The most distinctive feature of this site is a tryptophan beside the paired cysteines of a thioredoxin active site: a broad, flat aromatic surface that a binder can cover. It belongs to a thioredoxin family protein from Mycoplasma sp. Ms02, and the binder was a nanobody. Each effect on binding below is a computational call, drawn from how a structure prediction model scored the interface. The structures are computed too, and nothing was measured.

Target sequence: MIKEANEINVDVELSTGRKVLVFYANWCGNCNMYKPVLEEYSAKSGVDVIRANIDTEKELVKQFEVQSIPATFIFENGRRVKNFLGYKPLSELETLNPVEACDICNLAIECYCKQC
Starting nanobody: QVQLQESGGGLVQAGGSLRLSCAASGNISSIERMGWYRQAPGKERELVAGINDDGTPHYADSVKGRFTISRDNAKNTVYLQMNSLKPEDTAVYYCAVFRLVDKDFFILKRYWGQGTQVTVSS

Computed backbone of the complex, before any changes:
């Protein structure tokens, strides 16, 4: 499911499970073409996608130091585990699974800090 | 690297006009969007107007009908014609450009100018 971020909801939305935060702008053509790809990814994977508009969510832009769009941040249980810039086709989005690479660790935070 | 040079700011009476200019230089290939943001004292920087490379403009509601954005692609220069100025338009105006820095992944990077002061007296 795709949701729009704001300063009120973002911490709750990112706090559990795998979440994908994507920064965009309404005037960005490539970002607009990216939205249906992200919708399909979310529908197929069950992963929530949260979008943040860089022209309205200025505190989030500052917090994540966003200088380029689209910019993507992947969270596991409230922890940022990966980020990248630009468009990714659906086939690449479906292969983004850093938590599965850390099957040895039952605590996501310690898994990423100790193994990765 | 993109360098941005703003000009045209200053002091003007309420109801007056100013024209801002911003010239981009350096690595200016693939500038997809140019625009103006402003920051009043004690406030966050906000979008005023932007214009894509195809000439499509976008305006903040507070300036629609009073401000006009345009760009000269040959000069890589964006202009903001500001008419019917009000004291609440007083701010530092920042030029911004978005350059396509990666065509395979469609990455747009934002570059900022140094800002030019606009002061509207009542």
């Amino acid at each position: 499911m795709i949701k729009e971020a704001n300063e009120i909801n973002v911490d709750v939305e990112l706090s559990t499970g795998r979440k994908v935060l994507v920064f965009y702008a309404n005037w960005c053509g490539n970002c607009n073409m990216y939205k249906p790809v992200l919708e399909e990814y979310s529908a197929k994977s069950g992963v929530d996608v949260i979008r943040a508009n860089i022209d309205t969510e200025k505190e989030l832009v500052k917090q994540f130091e966003v200088q380029s769009i689209p910019a993507t941040f992947i969270f596991e249980n409230g922890r940022r585990v990966k980020n990248f810039l630009g468009y990714k086709p659906l086939s690449e989005l479906e292969t983004l699974n850093p938590v599965e690479a850390c099957d040895i660790c039952n605590l996501a935070i310690e898994c990423y800090c100790k193994q990765c | 690297q993109v360098q941005l040079q703003e000009s045209g700011g200053g002091l003007v009476q309420a109801g007056g006009s100013l024209r801002l200019s911003c010239a981009a230089s350096g690595n200016i290939s693939s500038i997809e969007r140019m625009g103006w943001y402003r920051q009043a004292p004690g406030k966050e920087r906000e979008l005023v107007a932007g214009i894509n490379d195809d000439g499509t403009p976008h305006y903040a509601d507070s300036v629609k009908g009073r401000f006009t954005i345009s760009r000269d692609n040959a000069k890589n220069t964006v202009y903001l014609q500001m008419n019917s100025l009000k004291p609440e338009d007083t701010a530092v105006y920042y030029c911004a450009v978005f350059r396509l820095v990666d065509k395979d992944f469609f990455i747009l990077k934002r570059y900022w100018g140094q800002g030019t002061q606009v002061t509207v007296s009542s």

Residues are numbered sequentially along each chain, not by an antibody scheme. The tryptophan is target Trp27. In the starting model, Arg33 (CDR1), Asn52 (CDR2) and Phe98 (CDR3) of the binder gathered around it. Farther along CDR3, Phe105 to Arg110 ran past target residues Tyr87, Gly86, Ile69 and Gln67, partly through hydrogen bonds between the two backbones. Each variant below was built on the incumbent, the best design so far.

## Trial 1: N52Q and F106Y

Binder Asn52 made a side-chain hydrogen bond to the backbone of target Trp27, while Phe106, in CDR3, lay against target Asn30 and Tyr87. Together, the N52Q and F106Y mutations were predicted to compromise affinity for the target, so the incumbent stayed. Gln52 kept the hydrogen bond and also packed against Trp27, and Tyr106 kept both of its neighbors. These contacts do not explain the loss.

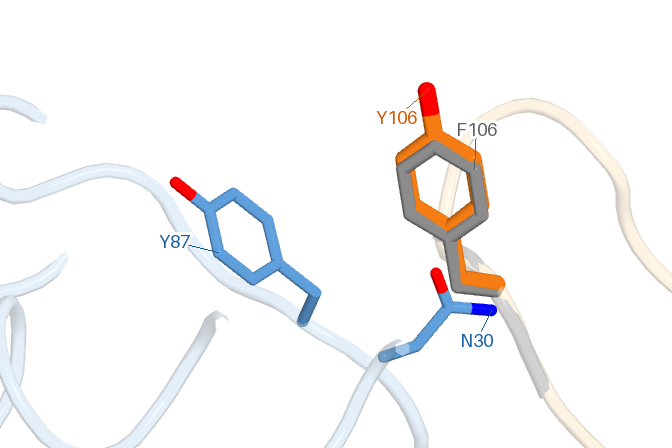
F106Y with target Asn30 and Tyr87; old side chain gray, new one orange, target residues blue. Dashes in these pictures mark polar contacts in a single prediction; only those that persist from model to model count as bonds in the text.

## Trial 2: R33V and I107M

Arg33 in CDR1 rested on target Trp27, and Ile107 in CDR3 filled a spot beside target Leu85 and Gly86. Predicted engagement of the target by the R33V and I107M variant waned severely, and neither mutation was kept. The model gave no trustworthy placement for either new side chain. Valine is much shorter than arginine and may have covered Trp27 poorly, but the pair cannot be separated.

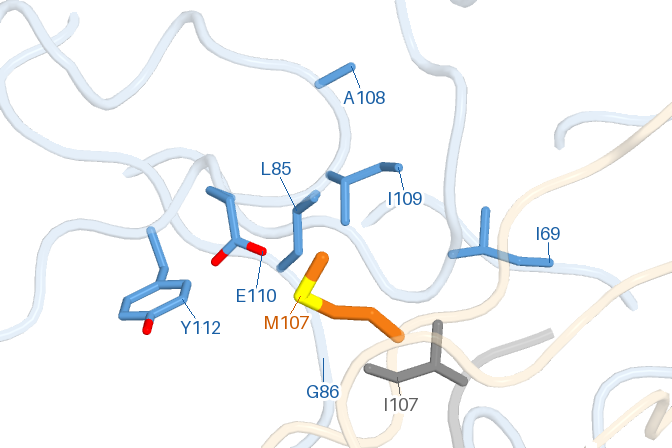
I107M near target Leu85, Gly86 and Ile109.

## Trial 3: F98L and L108Y

Phe98 lay against target Trp27 and Ile54. Leu108 packed on target Cys28 and shared a backbone-to-backbone hydrogen bond with Ile69. Applied to this binder, F98L with L108Y was predicted to be strongly detrimental to binding, and the incumbent was retained. The interface could not be placed reliably. One plausible reason is that leucine at 98 has no aromatic ring to offer Trp27.

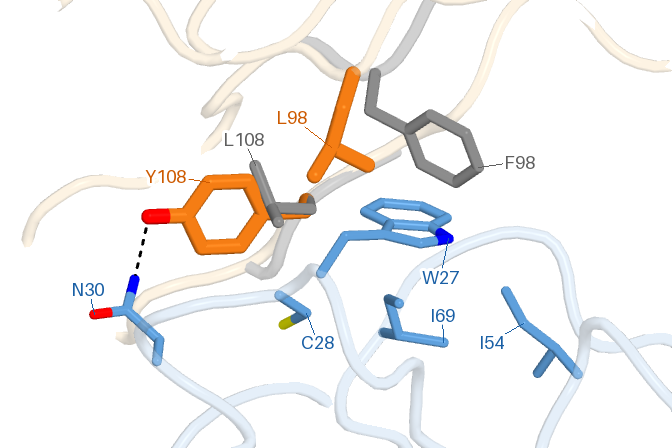
L108Y and F98L with target Trp27, Cys28, Ile54 and Ile69.

## Trial 4: F105Y

This variant carried a single mutation. Phe105, in CDR3, had only a backbone-to-backbone hydrogen bond with target Tyr87. A look at F105Y gave a predicted call of enhanced binding, and the variant became the incumbent. Tyr105 kept the backbone bond, packed against target Gly86, Lys88 and Glu92, and hydrogen-bonded to Glu92. The added hydroxyl, which phenylalanine lacks, probably made that last bond possible.

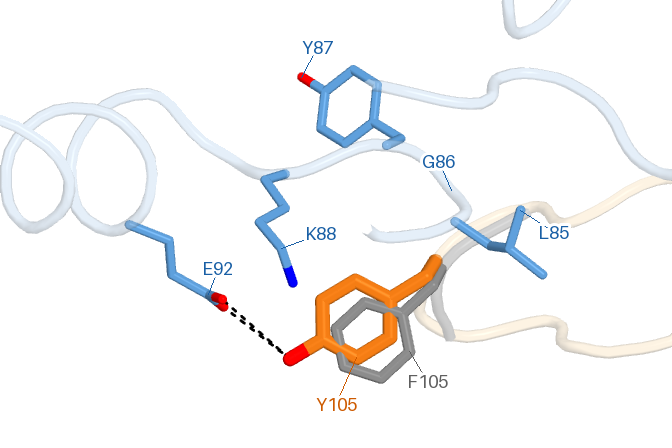
F105Y with target Gly86, Tyr87, Lys88 and Glu92.

## Trial 5: R33N and L108F

Arg33 still rested on target Trp27. Leu108 now packed on Trp27, Cys28 and Ile69 and kept its backbone bond to Ile69. The interaction made by the R33N and L108F variant was predicted to lose a great deal of strength against the incumbent, which stood. No reliable pose emerged. Phenylalanine is bulkier than leucine and may not have fitted at 108, though shortening residue 33 could equally be to blame.

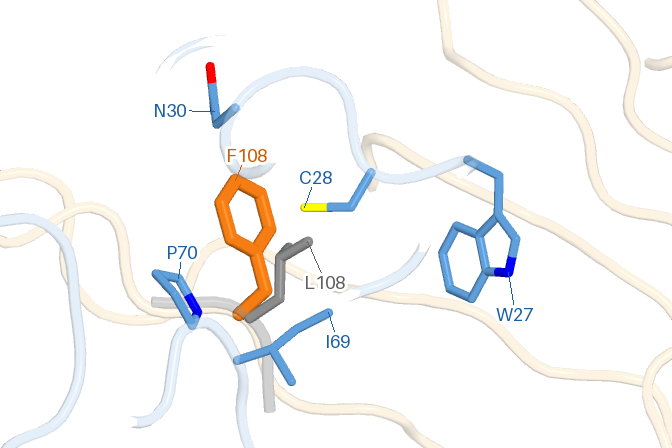
L108F with target Trp27, Cys28 and Ile69.

## Trial 6: N52L and K109Y

In this incumbent Asn52 only grazed target Trp27, and Lys109, near the end of CDR3, made similarly light contact with target Gln67 and Ser68. Set against the incumbent, the N52L and K109Y variant was predicted to be far inferior in binding, and it was dropped. Neither new residue had a dependable position. Leucine cannot hydrogen-bond through its side chain as asparagine can, which may have contributed.

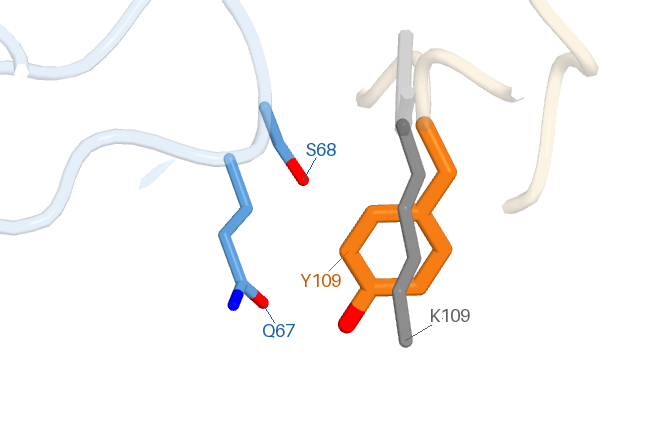
K109Y with target Gln67 and Ser68.

## Trial 7: Y105S and R110K

Tyr105 packed on target Gly86, Lys88 and Glu92, with hydrogen bonds to Glu92 and to the backbone of Tyr87. Arg110 paired backbone to backbone with target Gln67. The Y105S and R110K mutations were predicted to compromise affinity heavily, so the incumbent remained. The modelled interface was too uncertain to read. Serine is far smaller than tyrosine and would be expected to give up most of the packing at 105.

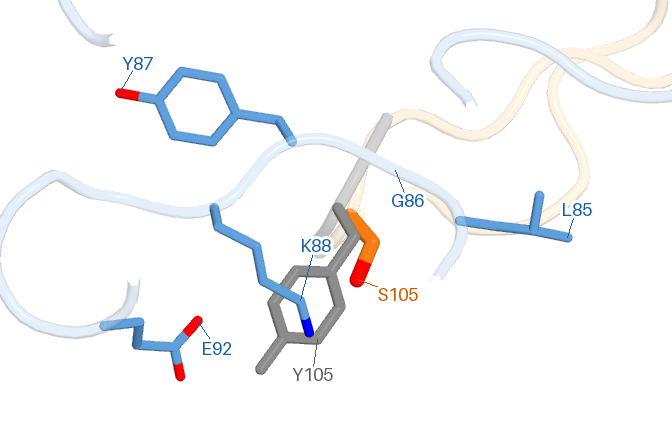
Y105S with target Gly86, Tyr87, Lys88 and Glu92.

## Trial 8: I107V and L108S

Ile107 sat against target Leu85 and Gly86, and Leu108 against target Trp27, Cys28 and Ile69. Predicted engagement of the target by the I107V and L108S variant fell sharply, and the incumbent was left unchanged. Again there was no pose worth interpreting. Serine at 108 is small and polar, probably a poor substitute for leucine among largely hydrophobic neighbors. Valine is a milder change, but it was not tested alone.

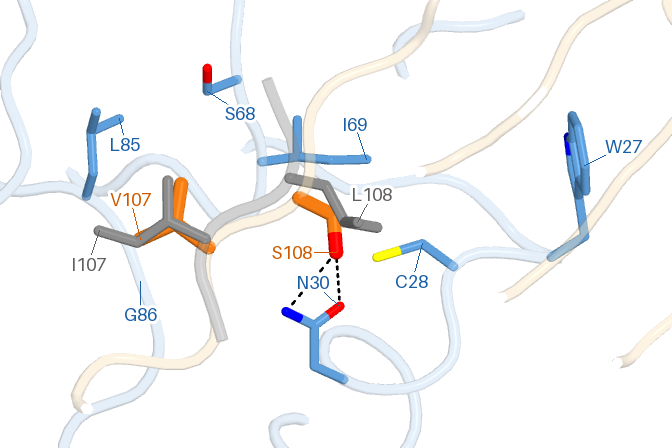
L108S and I107V with target Trp27, Cys28, Ile69 and Leu85.

## Trial 9: F98D and K109R

Phe98 covered target Trp27 and Ile54, while Lys109 brushed target Gln67 and Ser68. Applied to this binder, F98D with K109R was predicted to be highly detrimental to binding the target, and neither mutation went forward. The model could not place the new side chains with confidence. Aspartate brings a negative charge and no ring, a likely mismatch for the hydrophobic surface of Trp27 and Ile54.

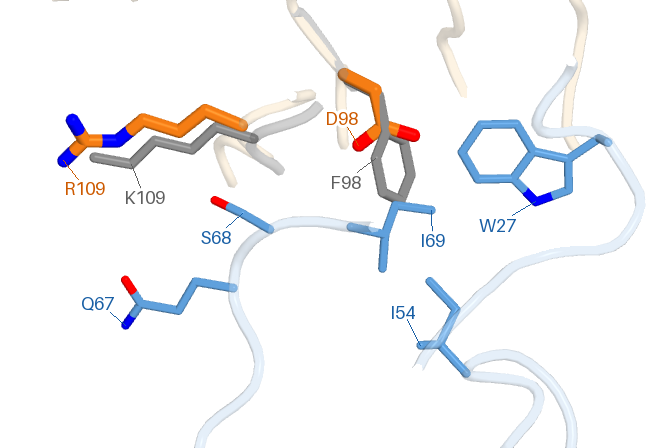
F98D and K109R, laid onto the earlier design's pose, with target Trp27, Ile54 and Ser68.

## Trial 10: Y105L and I107Y

Tyr105 was bonded to target Glu92 and packed around it, and Ile107 lay on target Leu85 and Gly86. A look at Y105L with I107Y returned a predicted call of greatly reduced binding, so the incumbent held. No contacts could be assigned with confidence. Leucine lacks the hydroxyl that tyrosine offered near Glu92, one possible cause; the larger ring at 107 is another suspect.

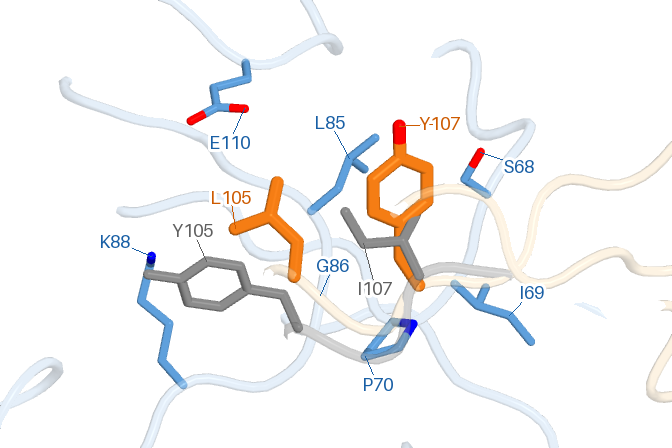
I107Y and Y105L with target Leu85, Gly86 and Lys88.

## Trial 11: F98W and K103E

Phe98 packed on target Trp27 and Ile54. Lys103, also in CDR3, had no lasting contact with the target. The interaction made by the F98W and K103E variant was predicted to gain strength over the incumbent, and both mutations were carried forward. Trp98 kept the two old neighbors and added target Ser68 and Ile69, while Glu103 still touched nothing consistently. The larger aromatic surface at 98 is the likelier contributor, though the two mutations were not separated.

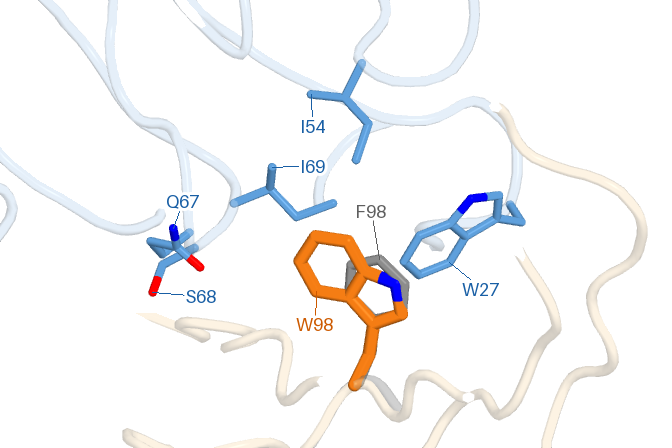
F98W with target Trp27, Ile54, Ser68 and Ile69.

## Trial 12: D102N and F106W

Asp102 made no stable contact with the target, and Phe106 packed on target Asn30 and Tyr87. Set against the incumbent, the D102N and F106W variant was predicted to be inferior in binding and was not adopted. Trp106 kept both neighbors and reached target Met33 and Tyr34. Meanwhile Tyr105 lost its packing on Gly86 and Lys88 and its hydrogen bond to Glu92. The bulk of tryptophan may have gained contacts at its neighbor's expense.

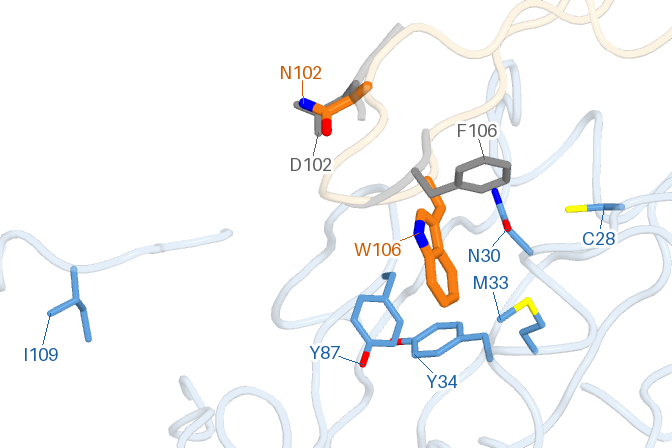
F106W and D102N with target Asn30, Met33, Tyr34 and Tyr87.

## Trial 13: Y105F and L108H

Tyr105 had its packing and hydrogen bond at target Glu92, and Leu108 sat on target Trp27 and Cys28. The Y105F and L108H mutations were predicted to compromise affinity badly, and the incumbent stayed. Phe105 kept only the backbone bond to Tyr87. His108 packed on Cys28 and Ile69, retained its backbone bond and gained a hydrogen bond to Asn30, but left Trp27. Asn52 also lost its bond to the Trp27 backbone. Without a hydroxyl, Phe105 could not restore the Glu92 bond, which may be part of the loss.

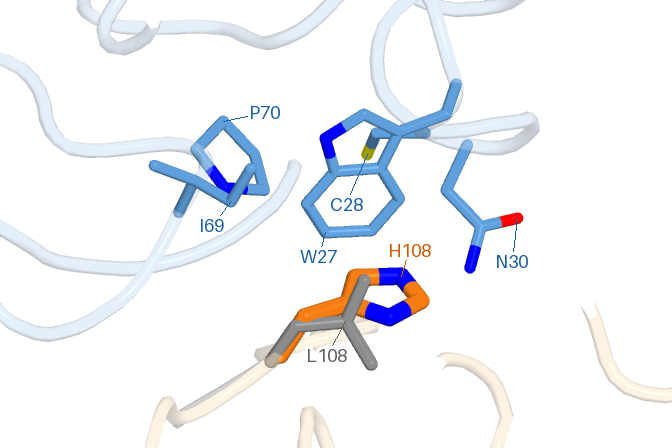
L108H with target Trp27, Cys28, Asn30 and Ile69.

## Trial 14: N52P and Y105W

Asn52 hydrogen-bonded to the backbone of target Trp27, and Tyr105 engaged Gly86, Lys88 and Glu92. Predicted engagement of the target by the N52P and Y105W variant dropped steeply, and the incumbent was kept. The new arrangement was not resolved with any certainty. Proline has no polar side chain to replace asparagine's hydrogen bond, a plausible but unisolated reason.

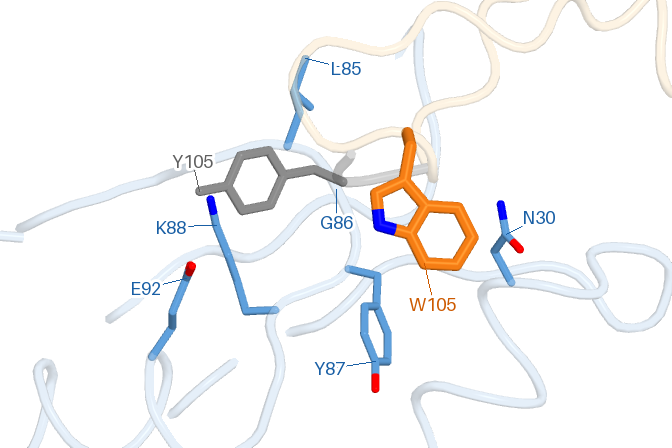
Y105W with target Gly86, Tyr87, Lys88 and Glu92.

## Trial 15: F106Q and I107T

Phe106 packed on target Asn30 and Tyr87, and Ile107 on target Leu85 and Gly86. Applied to this binder, F106Q with I107T was predicted to be severely detrimental to binding, and the incumbent survived. Gln106 formed backbone hydrogen bonds with Asn30 and Tyr87 and still packed on Tyr87. Thr107 packed on Leu85 and bonded to the backbone of Gly86. Tyr105, however, lost Lys88 and Glu92. The new polar contacts apparently did not repay the lost hydrophobic surface.

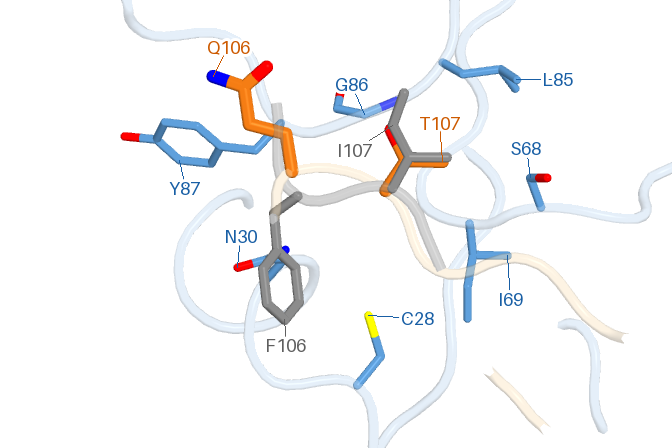
F106Q and I107T with target Asn30, Leu85, Gly86 and Tyr87.

## Trial 16: N52G and D102P

Asn52 held its side-chain bond to the backbone of target Trp27, and Asp102 had no persistent target contact. A look at N52G with D102P gave a predicted call of much weaker binding, so neither was retained. The variant's pose was unreliable. Glycine has no side chain with which to make the bond at 52, but proline's restriction of the loop at 102 may have mattered as well.

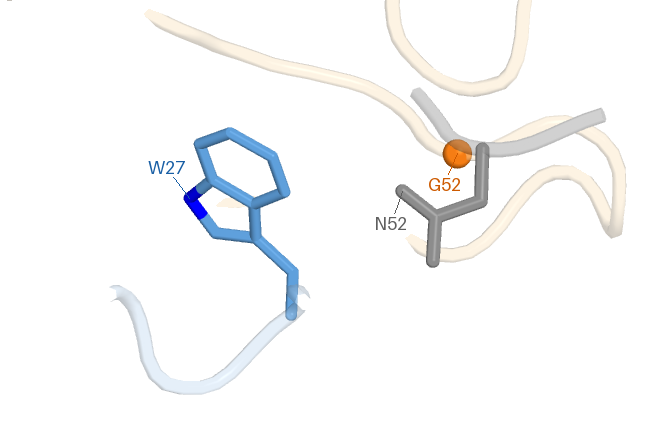
N52G with target Trp27.

## Trial 17: F106G and K109T

Phe106 packed on target Asn30 and Tyr87, and Lys109 lightly touched target Gln67 and Ser68. The interaction made by the F106G and K109T variant was predicted to gain strength over the incumbent, and both mutations were carried forward. Gly106 only skimmed Asn30, Ile69 and Pro70, and Tyr105 gave up packing on Lys88 and Glu92. In return, Thr109 hydrogen-bonded to Ser68. That new polar contact may have helped, but the contributions were not isolated.

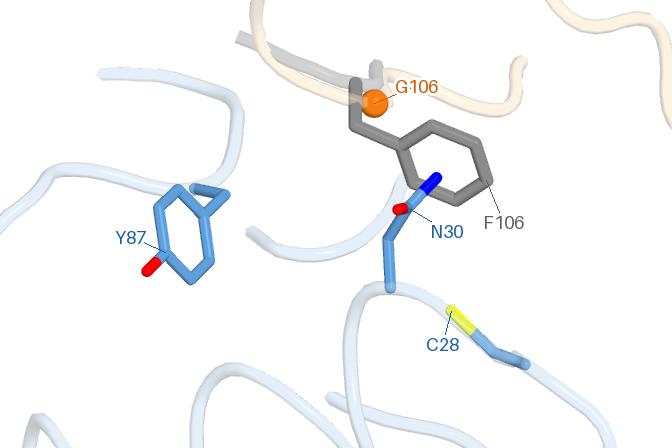
F106G with target Cys28, Asn30 and Tyr87.

## Trial 18: G106T and T109I

Gly106 lay lightly near target Asn30, Ile69 and Pro70, and Thr109 was hydrogen-bonded to target Ser68. Set against the incumbent, the G106T and T109I variant was predicted to be far inferior in binding, and it was discarded. The model offered no credible pose. Isoleucine has no hydroxyl with which to keep the Ser68 bond, which may account for some of the loss.

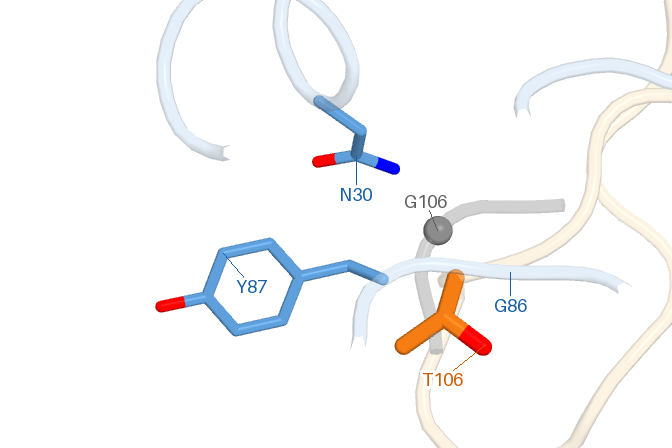
G106T with target Asn30, Gly86 and Tyr87.

## Trial 19: R33H and N52T

Arg33 packed on target Trp27, which Asn52 barely reached. The R33H and N52T mutations were predicted to boost affinity for the target, and the variant replaced the incumbent. His33 still packed on Trp27 and Thr52 still made only marginal contact. Elsewhere, binder His58 came to rest on Trp27, and Trp98 added Gln67. Histidine's aromatic ring may suit Trp27, but the two mutations arrived together.

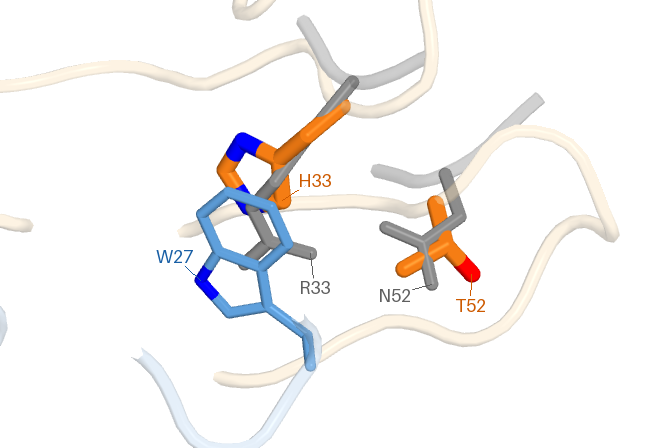
R33H and N52T with target Trp27.

## The final design

The variant from Trial 19 was the overall best, with a confident modelled interface and predicted binding far better than the start. It carried R33H, N52T, F98W, K103E, F105Y, F106G and K109T.

Final nanobody: QVQLQESGGGLVQAGGSLRLSCAASGNISSIEHMGWYRQAPGKERELVAGITDDGTPHYADSVKGRFTISRDNAKNTVYLQMNSLKPEDTAVYYCAVWRLVDEDYGILTRYWGQGTQVTVSS

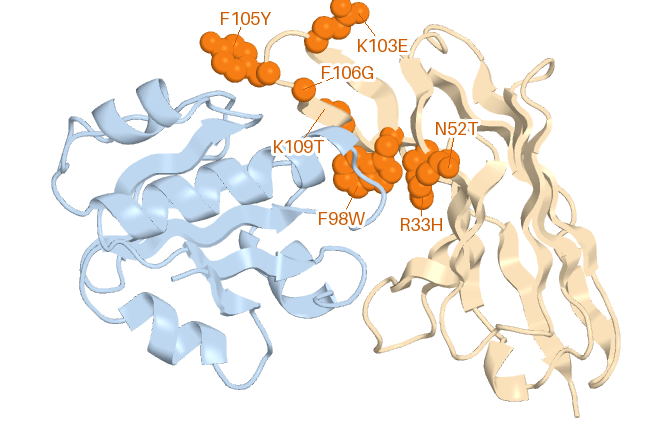
The final complex, target pale blue and binder pale orange, with side chains changed from the start as orange spheres.

## What this target wants from a binder

The predictions favor a binder that surrounds target Trp27. Position 98 appears to want a large aromatic side chain, with tryptophan preferred. At 33, histidine or arginine served, while valine and asparagine appeared only in failing pairs. Position 52 favored a small polar residue, threonine or asparagine; glutamine, leucine, proline and glycine all came in losing pairs.

Along CDR3, the predictions favor keeping Ile107 against Leu85 and Gly86, and Leu108 against Trp27, Cys28 and Ile69. Every replacement tried at either position lost, though always alongside another mutation. Tyrosine at 105 has the clearest support, having improved the prediction alone, yet in the final model only its backbone bond to Tyr87 remained. Glycine at 106 and threonine at 109 improved the prediction together; bulkier residues at 106, and tyrosine, arginine or isoleucine at 109, are better avoided. Arg110 contributes a backbone bond to Gln67, and its side chain was barely explored.

In the framework, the final model paired binder Glu44 with target Lys62 and Glu46 with Lys58. Neither was varied, but keeping negative charge there is sensible. Above all, the predictions warn against putting charge or small polar groups where the binder meets Trp27, Ile54 and Ile69 with hydrophobic side chains.